Questions and answers on a nanobody against an ArsR/SmtB family regulator

The surface that the binder covers is mostly helical and largely greasy. Leucines, isoleucines and alanines dominate it, joined by a tyrosine, a few polar or charged residues and short stretches of loop. It belongs to a metalloregulator, an ArsR/SmtB family transcription factor, and the sequence shown may be one domain of it. Proteins of this family typically control genes in response to metal ions.

Target sequence: MLSALGNAKRLLALCRLMDREMAVGALAEAVGLGQSALSQHLARLRDLGIVATRRDGQTIYYRLASDDARRLIGVLYDIYCR

The binder is a nanobody, which meets its target through three variable loops, CDR1, CDR2 and CDR3. Residues are numbered sequentially along each chain as shown.

Starting binder sequence: QVQLQESGGGLVQPGGSLRLSCTASESIDRFLIMGWYRQISGKERELVARIILFLDLIDYSDSVKGRFTITRDNTKNTVYLQMNSLKRGDTAVYYCNAIMLDSGRLGQIWGQGTQVTVSS

Here is the predicted structure of the unmutated complex.
Amino acid sequence: MLSALGNAKRLLALCRLMDREMAVGALAEAVGLGQSALSQHLARLRDLGIVATRRDGQTIYYRLASDDARRLIGVLYDIYCR
Amino acid sequence: QVQLQESGGGLVQPGGSLRLSCTASESIDRFLIMGWYRQISGKERELVARIILFLDLIDYSDSVKGRFTITRDNTKNTVYLQMNSLKRGDTAVYYCNAIMLDSGRLGQIWGQGTQVTVSS
């Protein structure tokens, strides 16, 4: 049950990144995940090439890593987030 | 260089069962999505079942729901399709497919296909 809820929140986090890049704290709050748990998911998604980071001062922002990553997440958004 | 090898196809009577296997030449931990498509003669390839690996979500076409089950075994780099209650309309070449990102580009990898024939 908890991992299934976590998987849905992981998809929701990716859906939020469709609109703009976000710092991990704001993203965690938006989807109702602990920041540590979300950071672990984002690190794996970065290794897979789905998300990338940008530093602005002391803040790290996550974004969808490429046009192809956005296209993939967009298809999944239409299937599962609408 | 990554390759997918399907096996398990064959001839079966209506109502019968088959299990297809798709083995990757490297770890499937690198893939985003793996799944099965089929091509019925004279038609375009259509989705049968897929696992969205990075989300642990499974999706089936309406025509196979309740009859087919997709599973995986990461230790064997293999995805399976259990096909039960087979019908003549399930006759097709079944293809394994994998999707990955490589240097920011989506790539698709297809197997060579395995024939499933449902006939008495």
């Amino acid at each position: 049950m908890l991992s299934a809820l976590g998987n849905a929140k992981r998809l929701l986090a990716l859906c939020r990144l469709m609109d703009r890049e976000m710092a991990v704290g704001a993203l965690a709050e938006a989807v109702g995940l602990g920041q540590s748990a979300l950071s672990q998911h984002l690190a794996r998604l970065r290794d897979l090439g789905i998300v990338a980071t940008r530093r602005d001062g002391q803040t790290i922002y996550y974004r969808l890593a490429s046009d192809d990553a956005r296209r993939l997440i967009g298809v999944l958004y239409d299937i599962y987030c609408r | 260089q990554v390759q997918l090898q399907e096996s398990g196809g064959g001839l079966v009577q209506p109502g019968g069962s088959l299990r297809l296997s798709c083995t990757a030449s490297e770890s499937i931990d690198r893939f985003l999505i793996m799944g099965w498509y089929r091509q019925i003669s004279g038609k375009e390839r259509e989705l049968v079942a897929r696992i969205i690996l990075f989300l642990d979500l499974i999706d089936y076409s309406d025509s196979v729901k309740g009859r087919f089950t997709i599973t995986r075994d990461n230790t064997k780099n293999t995805v399976y399709l259990q096909m039960n209650s087979l019908k003549r309309g399930d006759t097709a070449v079944y293809y394994c497919n994998a999707i990955m990102l490589d240097s920011g580009r989506l790539g698709q990898i297809w197997g060579q296909g395995t024939q499933v024939t449902v006939s008495s």

In the starting design, the binder's CDR2 does much of the work. Its Phe54 lies among the target's Leu14, Leu45, Ile50, Leu72, Ile73 and Leu76, while its Ile52 and Leu57 meet the target's Tyr80. CDR1 adds Leu32, against the target's Leu48 and Ile50. CDR3 adds Leu101, Leu106 and a backbone hydrogen bond from Gly104 to the target's Ser66.

Every structure here, and every gain, loss or tie, is a computed estimate, not a laboratory measurement. Each design is compared with the incumbent, the best design so far.

Problem: State how the R50I + G104D substitution alters the interaction between the binder and the target.

Solution: With R50I + G104D, the interaction is predicted to be diminished, and the incumbent stays. In CDR2, the binder's Arg50 only grazes the target's Ile79; its replacement Ile50 sits against the target's Leu12. In CDR3, Gly104 gives up its backbone hydrogen bond to the target's Ser66, and Asp104 lies loosely near Met18 and Asp19. The whole binder has moved, so the loss can't be pinned on either mutation.

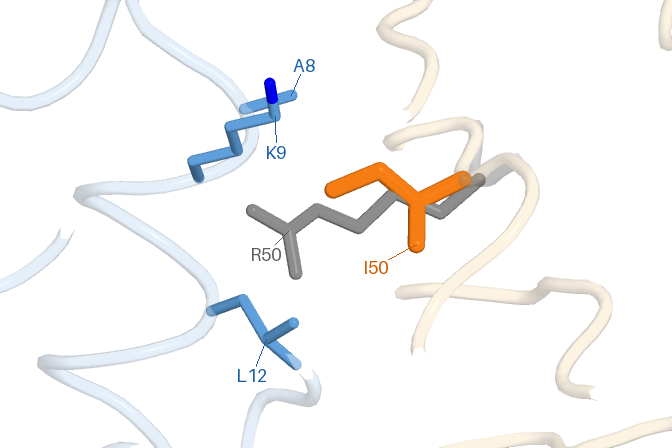
Close-up of R50I with the old binder laid onto the new pose: old side chain gray, new one orange, and the target's Ala8, Lys9 and Leu12 blue. Here and below, any dashes link polar atoms that lie close in one sampled model; some don't hold up in repeat predictions, and the text doesn't count them.

Problem: Does R50Q + I52R make this binder a weaker binder of the target?

Solution: Yes, R50Q + I52R is predicted to be far weaker, so the incumbent is kept. The binder's Ile52, in CDR2, rests against the target's Leu76 and Tyr80, while Arg50 has only slight contact with Ile79. The model finds no reliable placement for the new pair. A likely reason is that Arg52 brings a positive charge to a spot where a greasy side chain was at home, though R50Q may contribute.

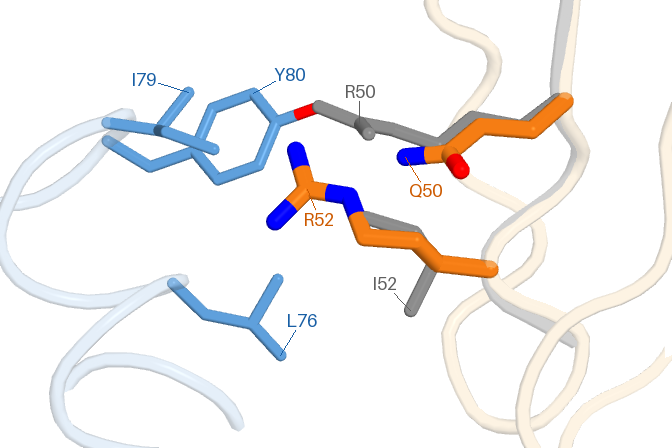
Close-up of R50Q and I52R, with the variant laid onto the earlier design's pose and the target's Leu76, Ile79 and Tyr80 shown.

Problem: Does R30V + I52D leave binding intact?

Solution: No, R30V + I52D is predicted to impair binding severely, and the incumbent stands. The binder's Arg30, in CDR1, makes only light contact with the target's Leu48, so little is visibly at stake there. Ile52 is the one lying against the target's Leu76 and Tyr80. The modelled complex is too uncertain to show new contacts. Asp52 probably suits this greasy patch poorly because it is charged, but the two mutations are not separated.

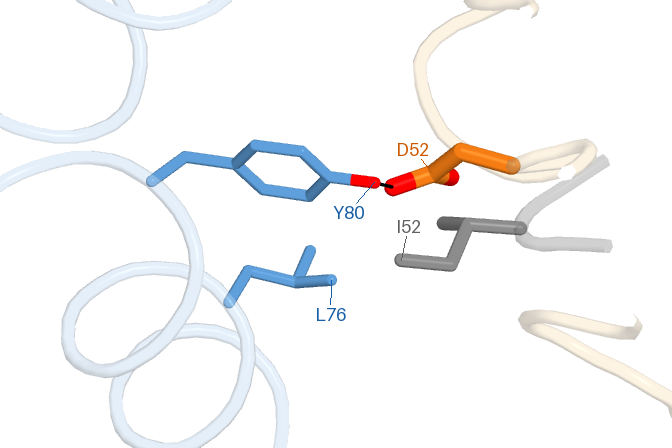
Close-up of I52D, with the target's Leu76 and Tyr80.

Problem: Is the F54L + L55V variant worth synthesizing if my goal is tighter binding?

Solution: No, F54L + L55V probably binds worse, by prediction, and is not carried forward. In CDR2, Leu54 keeps the target's Leu14, Leu45 and Ile50 and gains a backbone hydrogen bond to Arg10, but loses Leu72, Ile73 and Leu76. Next to it, Val55 keeps Leu11 but loses Arg10 and the backbone hydrogen bond to Asn7. The binder's Leu101 gains contact with the target's Ala69. Both new side chains are smaller, which may be why they cover less of the target.

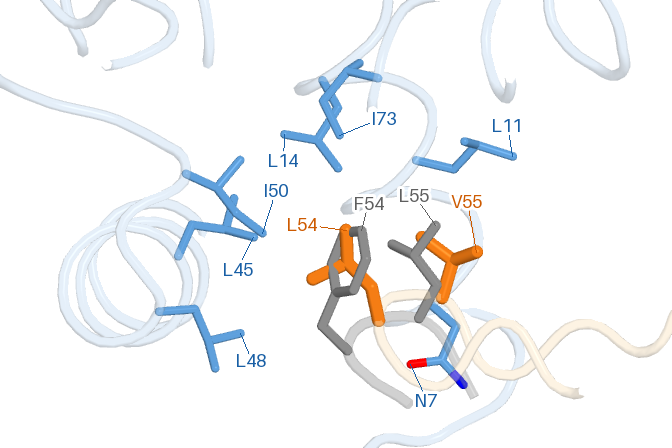
Close-up of F54L and L55V, with the target's Asn7, Leu11, Leu14, Leu45, Leu48, Ile50 and Ile73.

Problem: Is the F54Y + D56E variant a stronger binder?

Solution: No, F54Y + D56E is predicted to be a much weaker binder, so the incumbent remains. The binder's Phe54 sits among greasy target residues, from Leu14 and Leu45 to Leu76, whereas Asp56 only brushes Asn7 and Arg10. No dependable pose emerges for the variant. Tyrosine keeps the aromatic ring but adds a polar hydroxyl, a plausible handicap in such surroundings. D56E preserves the negative charge, yet its share of the loss is unknown.

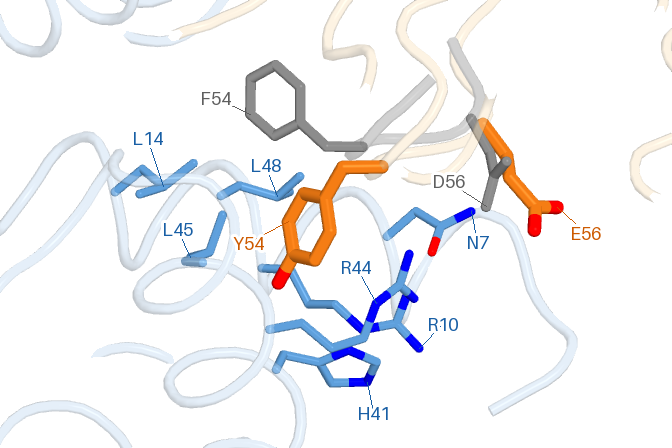
Close-up of F54Y and D56E, with the target's Asn7, Arg10, Leu14, His41, Arg44, Leu45 and Leu48.

Problem: State how the L32F + L106I substitution alters the interaction between the binder and the target.

Solution: L32F + L106I is predicted to diminish the interaction, leaving the incumbent in place. In CDR1, Phe32 keeps the target's Ile50 but trades Leu48 for Leu72 and Ile73. In CDR3, Ile106 retains its predecessor's contacts with Asp68 and Leu72, including the backbone hydrogen bond to Asp68. Elsewhere, the binder's Leu101 gains Ala69 and Leu72, while Ile52 loses Tyr80 and Phe54 loses Leu72. Perhaps the bulkier Phe32 crowds its neighbors, but the contacts don't settle the matter.

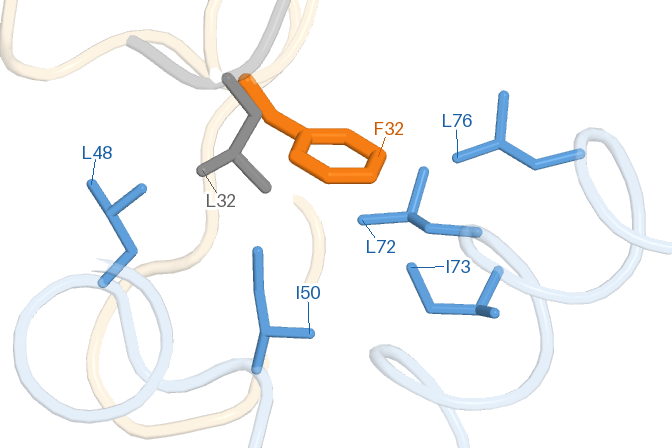
Close-up of L32F, with the target's Leu48, Ile50, Leu72, Ile73 and Leu76.

Problem: Does L32V + F54L make this binder a weaker binder of the target?

Solution: Yes, L32V + F54L is predicted to be far weaker, and the incumbent is unchanged. The binder's Leu32 touches the target's Leu48 and Ile50, and its Phe54 also reaches Ile50, along with Leu14, Leu45, Leu72, Ile73 and Leu76. The variant yields no trustworthy arrangement. Both replacements stay greasy but are smaller, so they may fill the surface less well. Their separate effects are not known.

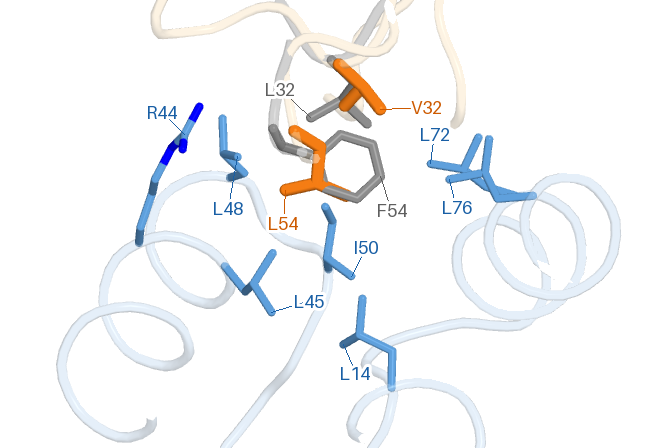
Close-up of L32V and F54L, with the target's Leu14, Arg44, Leu45, Leu48, Ile50, Leu72 and Leu76.

Problem: Does I52L + F54M leave binding intact?

Solution: No, I52L + F54M is predicted to impair binding badly, so neither mutation is carried forward. Both positions lie in CDR2: the binder's Ile52 meets the target's Leu76 and Tyr80, and Phe54 spans the greasy patch that includes Leu45 and Leu72. The variant cannot be placed with confidence. Both new residues are greasy, so polarity is no explanation. Loss of the aromatic ring at position 54 may matter, but the contacts cannot confirm it.

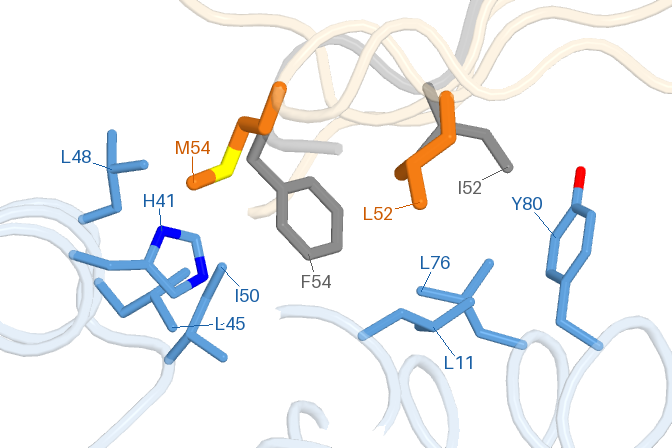
Close-up of I52L and F54M, with the target's Leu11, His41, Leu45, Leu48, Ile50, Leu76 and Tyr80.

Problem: Is the L57Y variant worth synthesizing if my goal is tighter binding?

Solution: Probably not; with L57Y, binding is predicted to be about the same, and the incumbent is retained. In CDR2, Leu57 lies against the target's Tyr80, and Tyr57 does likewise. The binder's Phe54 loses contact with the target's Leu14 and Leu72. Those losses don't translate into a clear predicted penalty, and the contacts don't show what offsets them. As the only mutation here, L57Y suggests that an aromatic side chain is tolerated at this position.

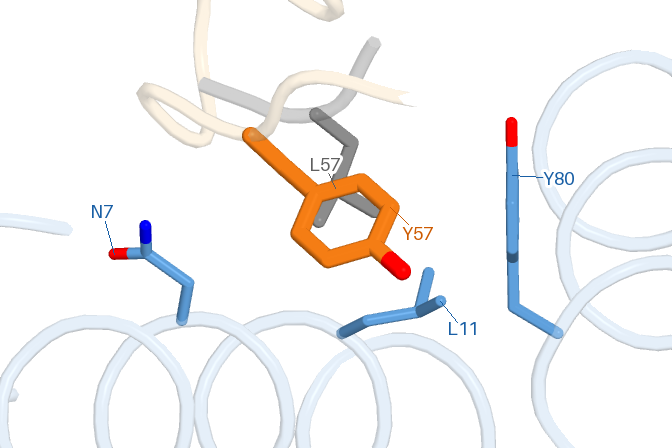
Close-up of L57Y, with the target's Asn7, Leu11 and Tyr80.

Problem: Is the F54Y + L101D variant a stronger binder?

Solution: No, F54Y + L101D is predicted to be a far weaker binder, and the incumbent holds. The binder's Phe54 is surrounded by greasy target residues, and Leu101, in CDR3, rests against the target's Gly49 and Ile50. Neither new side chain has a dependable modelled position. Asp101 puts a charge where a greasy side chain sat, which probably hurts, but F54Y changes a central contact at the same time.

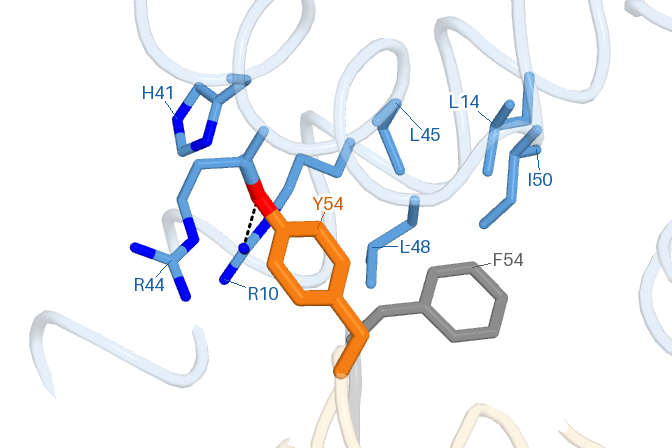
Close-up of F54Y, with the target's Arg10, Leu14, His41, Arg44, Leu45, Leu48 and Ile50.

Problem: State how the L57M substitution alters the interaction between the binder and the target.

Solution: L57M is predicted to enhance the interaction, and this design becomes the new incumbent. In CDR2, Leu57 touches only the target's Tyr80; Met57 keeps that contact and adds Asn7. Methionine is also greasy, but longer and more flexible, which probably helps it reach both residues. Because the mutation stands alone, the predicted gain belongs to it.

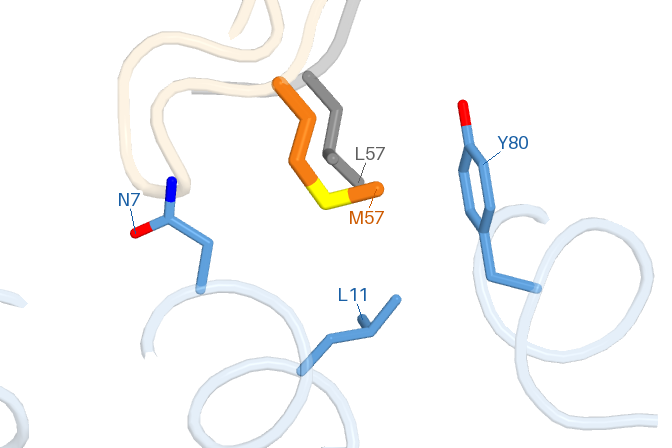
Close-up of L57M, with the target's Asn7, Leu11 and Tyr80.

Problem: Does D56E + D59E make this binder a weaker binder of the target?

Solution: No, with D56E + D59E binding is predicted to be essentially unchanged, so the incumbent, with Met57, stays. In CDR2, the binder's Asp56 lies loosely by the target's Leu2 and Asn7, and Glu56 settles more firmly against Asn7. Asp59 rests on the target's Tyr80, and Glu59 forms a hydrogen bond with it. Both mutations keep the negative charge, which may be why so little changes, although the new contacts bring no clear benefit.

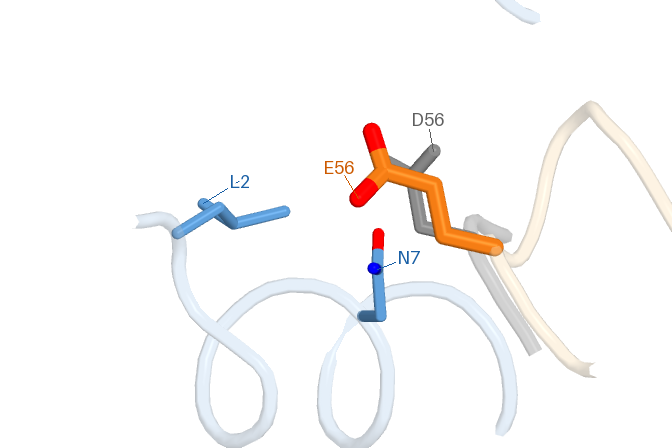
Close-up of D56E, with the target's Leu2 and Asn7.

Problem: Does D56L + L106H leave binding intact?

Solution: No, D56L + L106H is predicted to impair binding greatly, and the incumbent survives. The binder's Asp56 has only slight contact with the target's Leu2 and Asn7. Leu106, in CDR3, does more: it lies against Asp68 and Leu72 and makes a backbone hydrogen bond to Asp68. The variant has no reliable pose. His106 is more polar than leucine and may suit Leu72 less well, but D56L could also be at fault.

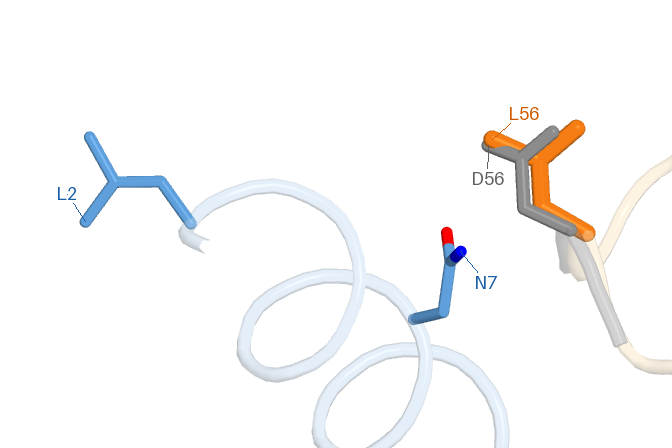
Close-up of D56L, with the target's Leu2 and Asn7.

Problem: Is the R105D + L106V variant worth synthesizing if my goal is tighter binding?

Solution: No, R105D + L106V probably binds worse, by prediction, and the incumbent remains. In CDR3, the binder's Arg105 lies lightly by the target's Asp68; Asp105 puts a like charge there, a probable source of repulsion. Val106 keeps Asp68 and its backbone hydrogen bond but loses Leu72. The binder's Phe54 also loses Leu72, while gaining Leu48 and a backbone hydrogen bond to Arg10. The two mutations cannot be told apart.

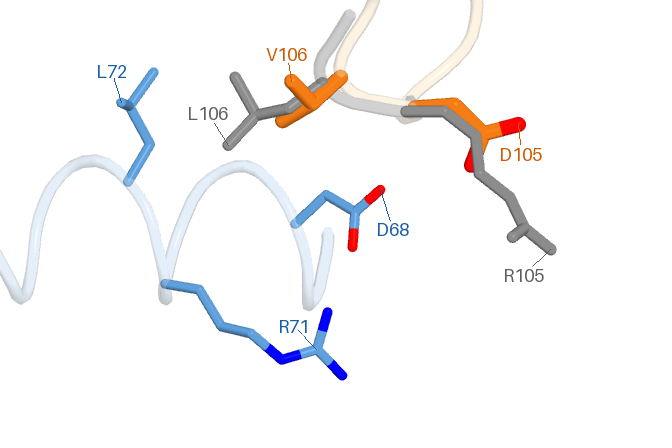
Close-up of R105D and L106V, with the target's Asp68, Arg71 and Leu72.

Problem: Is the I52V + L101M variant a stronger binder?

Solution: Yes, I52V + L101M is predicted to be stronger, and both mutations join Met57 in the new incumbent. In CDR2, Val52 keeps its predecessor's contacts with the target's Leu76 and Tyr80. In CDR3, Met101 stays on Gly49, gives up Ile50, and gains Asp68 and Ala69. Methionine's length and flexibility may explain its different reach. Since the mutations arrive together, neither can claim the gain.

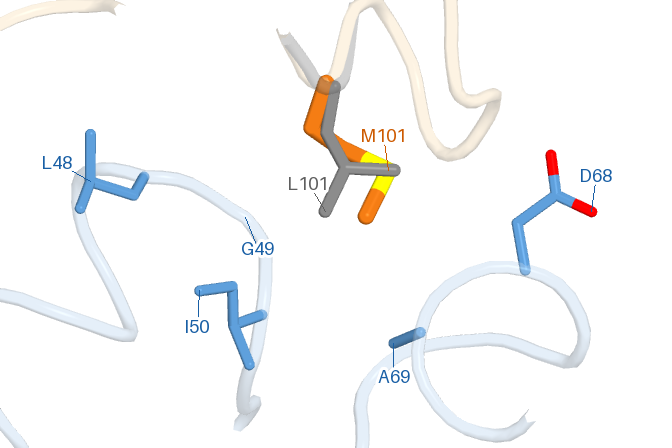
Close-up of L101M, with the target's Leu48, Gly49, Ile50, Asp68 and Ala69.

Problem: State how the I58T + D102V substitution alters the interaction between the binder and the target.

Solution: I58T + D102V is predicted to enhance the interaction, and the pair is carried into a new incumbent. In CDR2, the binder's Ile58 has only a glancing contact with the target's Tyr80, whereas Thr58 makes a hydrogen bond to it through its backbone. In CDR3, neither Asp102 nor Val102 holds a lasting contact with the target. The added hydrogen bond may help, but D102V is not excluded as a contributor.

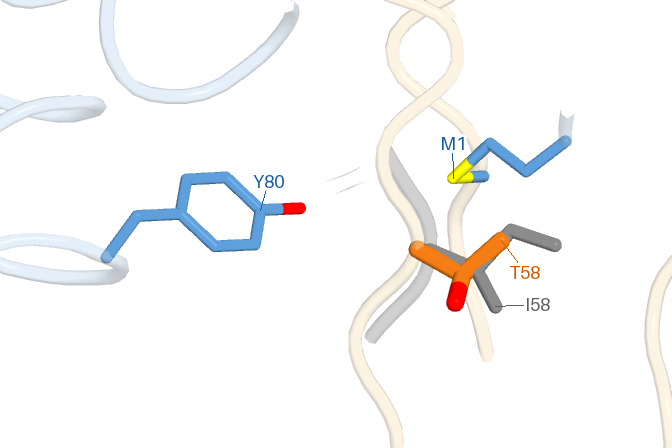
Close-up of I58T, with the target's Met1 and Tyr80.

Problem: Does D29I + L55V make this binder a weaker binder of the target?

Solution: Yes, D29I + L55V is predicted to be weaker, so the incumbent is kept. In CDR1, Ile29 touches the target's Leu48 as lightly as Asp29 does. In CDR2, Val55 keeps Leu11 and the backbone hydrogen bond to Asn7 but loses Arg10, probably because it is shorter. The binder's Phe54 gains Leu14 and Met57 gains Leu11, while Asp59 loses Ile79. These mixed changes don't reveal which mutation costs more.

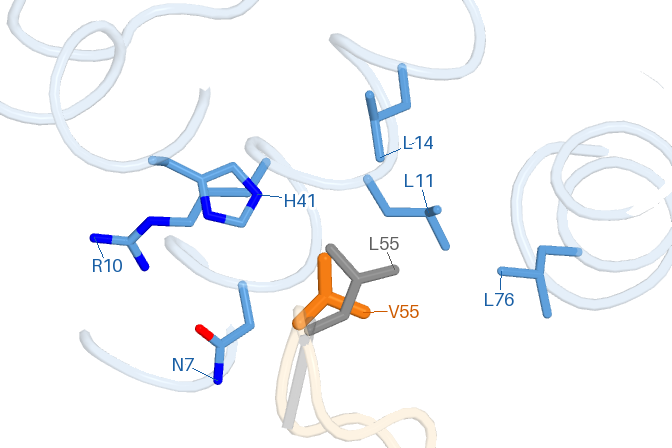
Close-up of L55V, with the target's Asn7, Arg10, Leu11, Leu14, His41 and Leu76.

Problem: Does M100K + S103R leave binding intact?

Solution: Yes, M100K + S103R is predicted to leave binding essentially untouched, and the incumbent stays as it is. Both positions are in the binder's CDR3, and neither the old residues nor the new ones hold a steady contact with the target. That fits the small effect, even though the pair adds two positive charges.

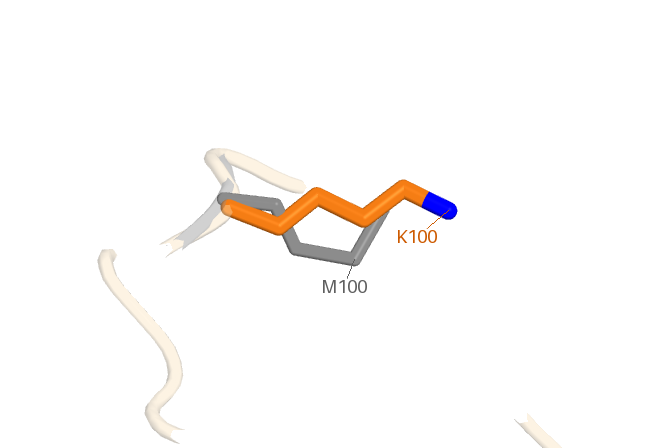
Close-up of M100K, with no target residue close enough to be drawn.

The overall best design is therefore the one completed by I58T + D102V. It carries I52V, L57M, I58T, L101M and D102V, and is predicted to bind far better than the starting binder.

Final binder sequence: QVQLQESGGGLVQPGGSLRLSCTASESIDRFLIMGWYRQISGKERELVARIVLFLDMTDYSDSVKGRFTITRDNTKNTVYLQMNSLKRGDTAVYYCNAIMMVSGRLGQIWGQGTQVTVSS

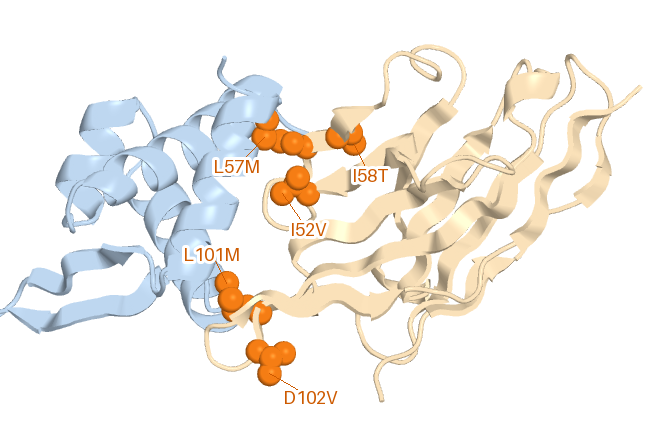
The whole final complex, with the target pale blue, the binder pale orange, and the side chains that differ from the start as orange spheres.

What does this target want from a binder? The predictions favor a greasy core in CDR2. Phenylalanine at binder position 54 meets the target's Leu45, Ile50, Leu72 and Leu76, and every design with leucine, methionine or tyrosine there fares worse, though always alongside another mutation. Position 52 faces Leu76 and Tyr80: valine sits in the best design, while designs with arginine, aspartate or leucine lose heavily, again in company. Position 55 favors leucine, which reaches Leu11 and Arg10; both designs with valine lose the Arg10 contact.

Position 57 gives the clearest lesson, because its mutations were tried alone: methionine is predicted to improve on leucine by also reaching Asn7, while tyrosine merely matches leucine. Nearby, threonine at 58 comes with a backbone hydrogen bond to Tyr80, and an acidic residue at 59 is compatible with the same tyrosine.

In CDR1, leucine at 32 suits Leu48 and Ile50 better than the phenylalanine or valine designs do. In CDR3, the predictions favor a flexible, greasy methionine at 101, glycine at 104 with its backbone hydrogen bond to Ser66, and leucine at 106 against Asp68 and Leu72. They advise against charge at positions 52 and 101, and against a negative charge at 105, near Asp68, though paired mutations leave some doubt about each. Positions 100 and 103 touch nothing steadily and appear free to vary.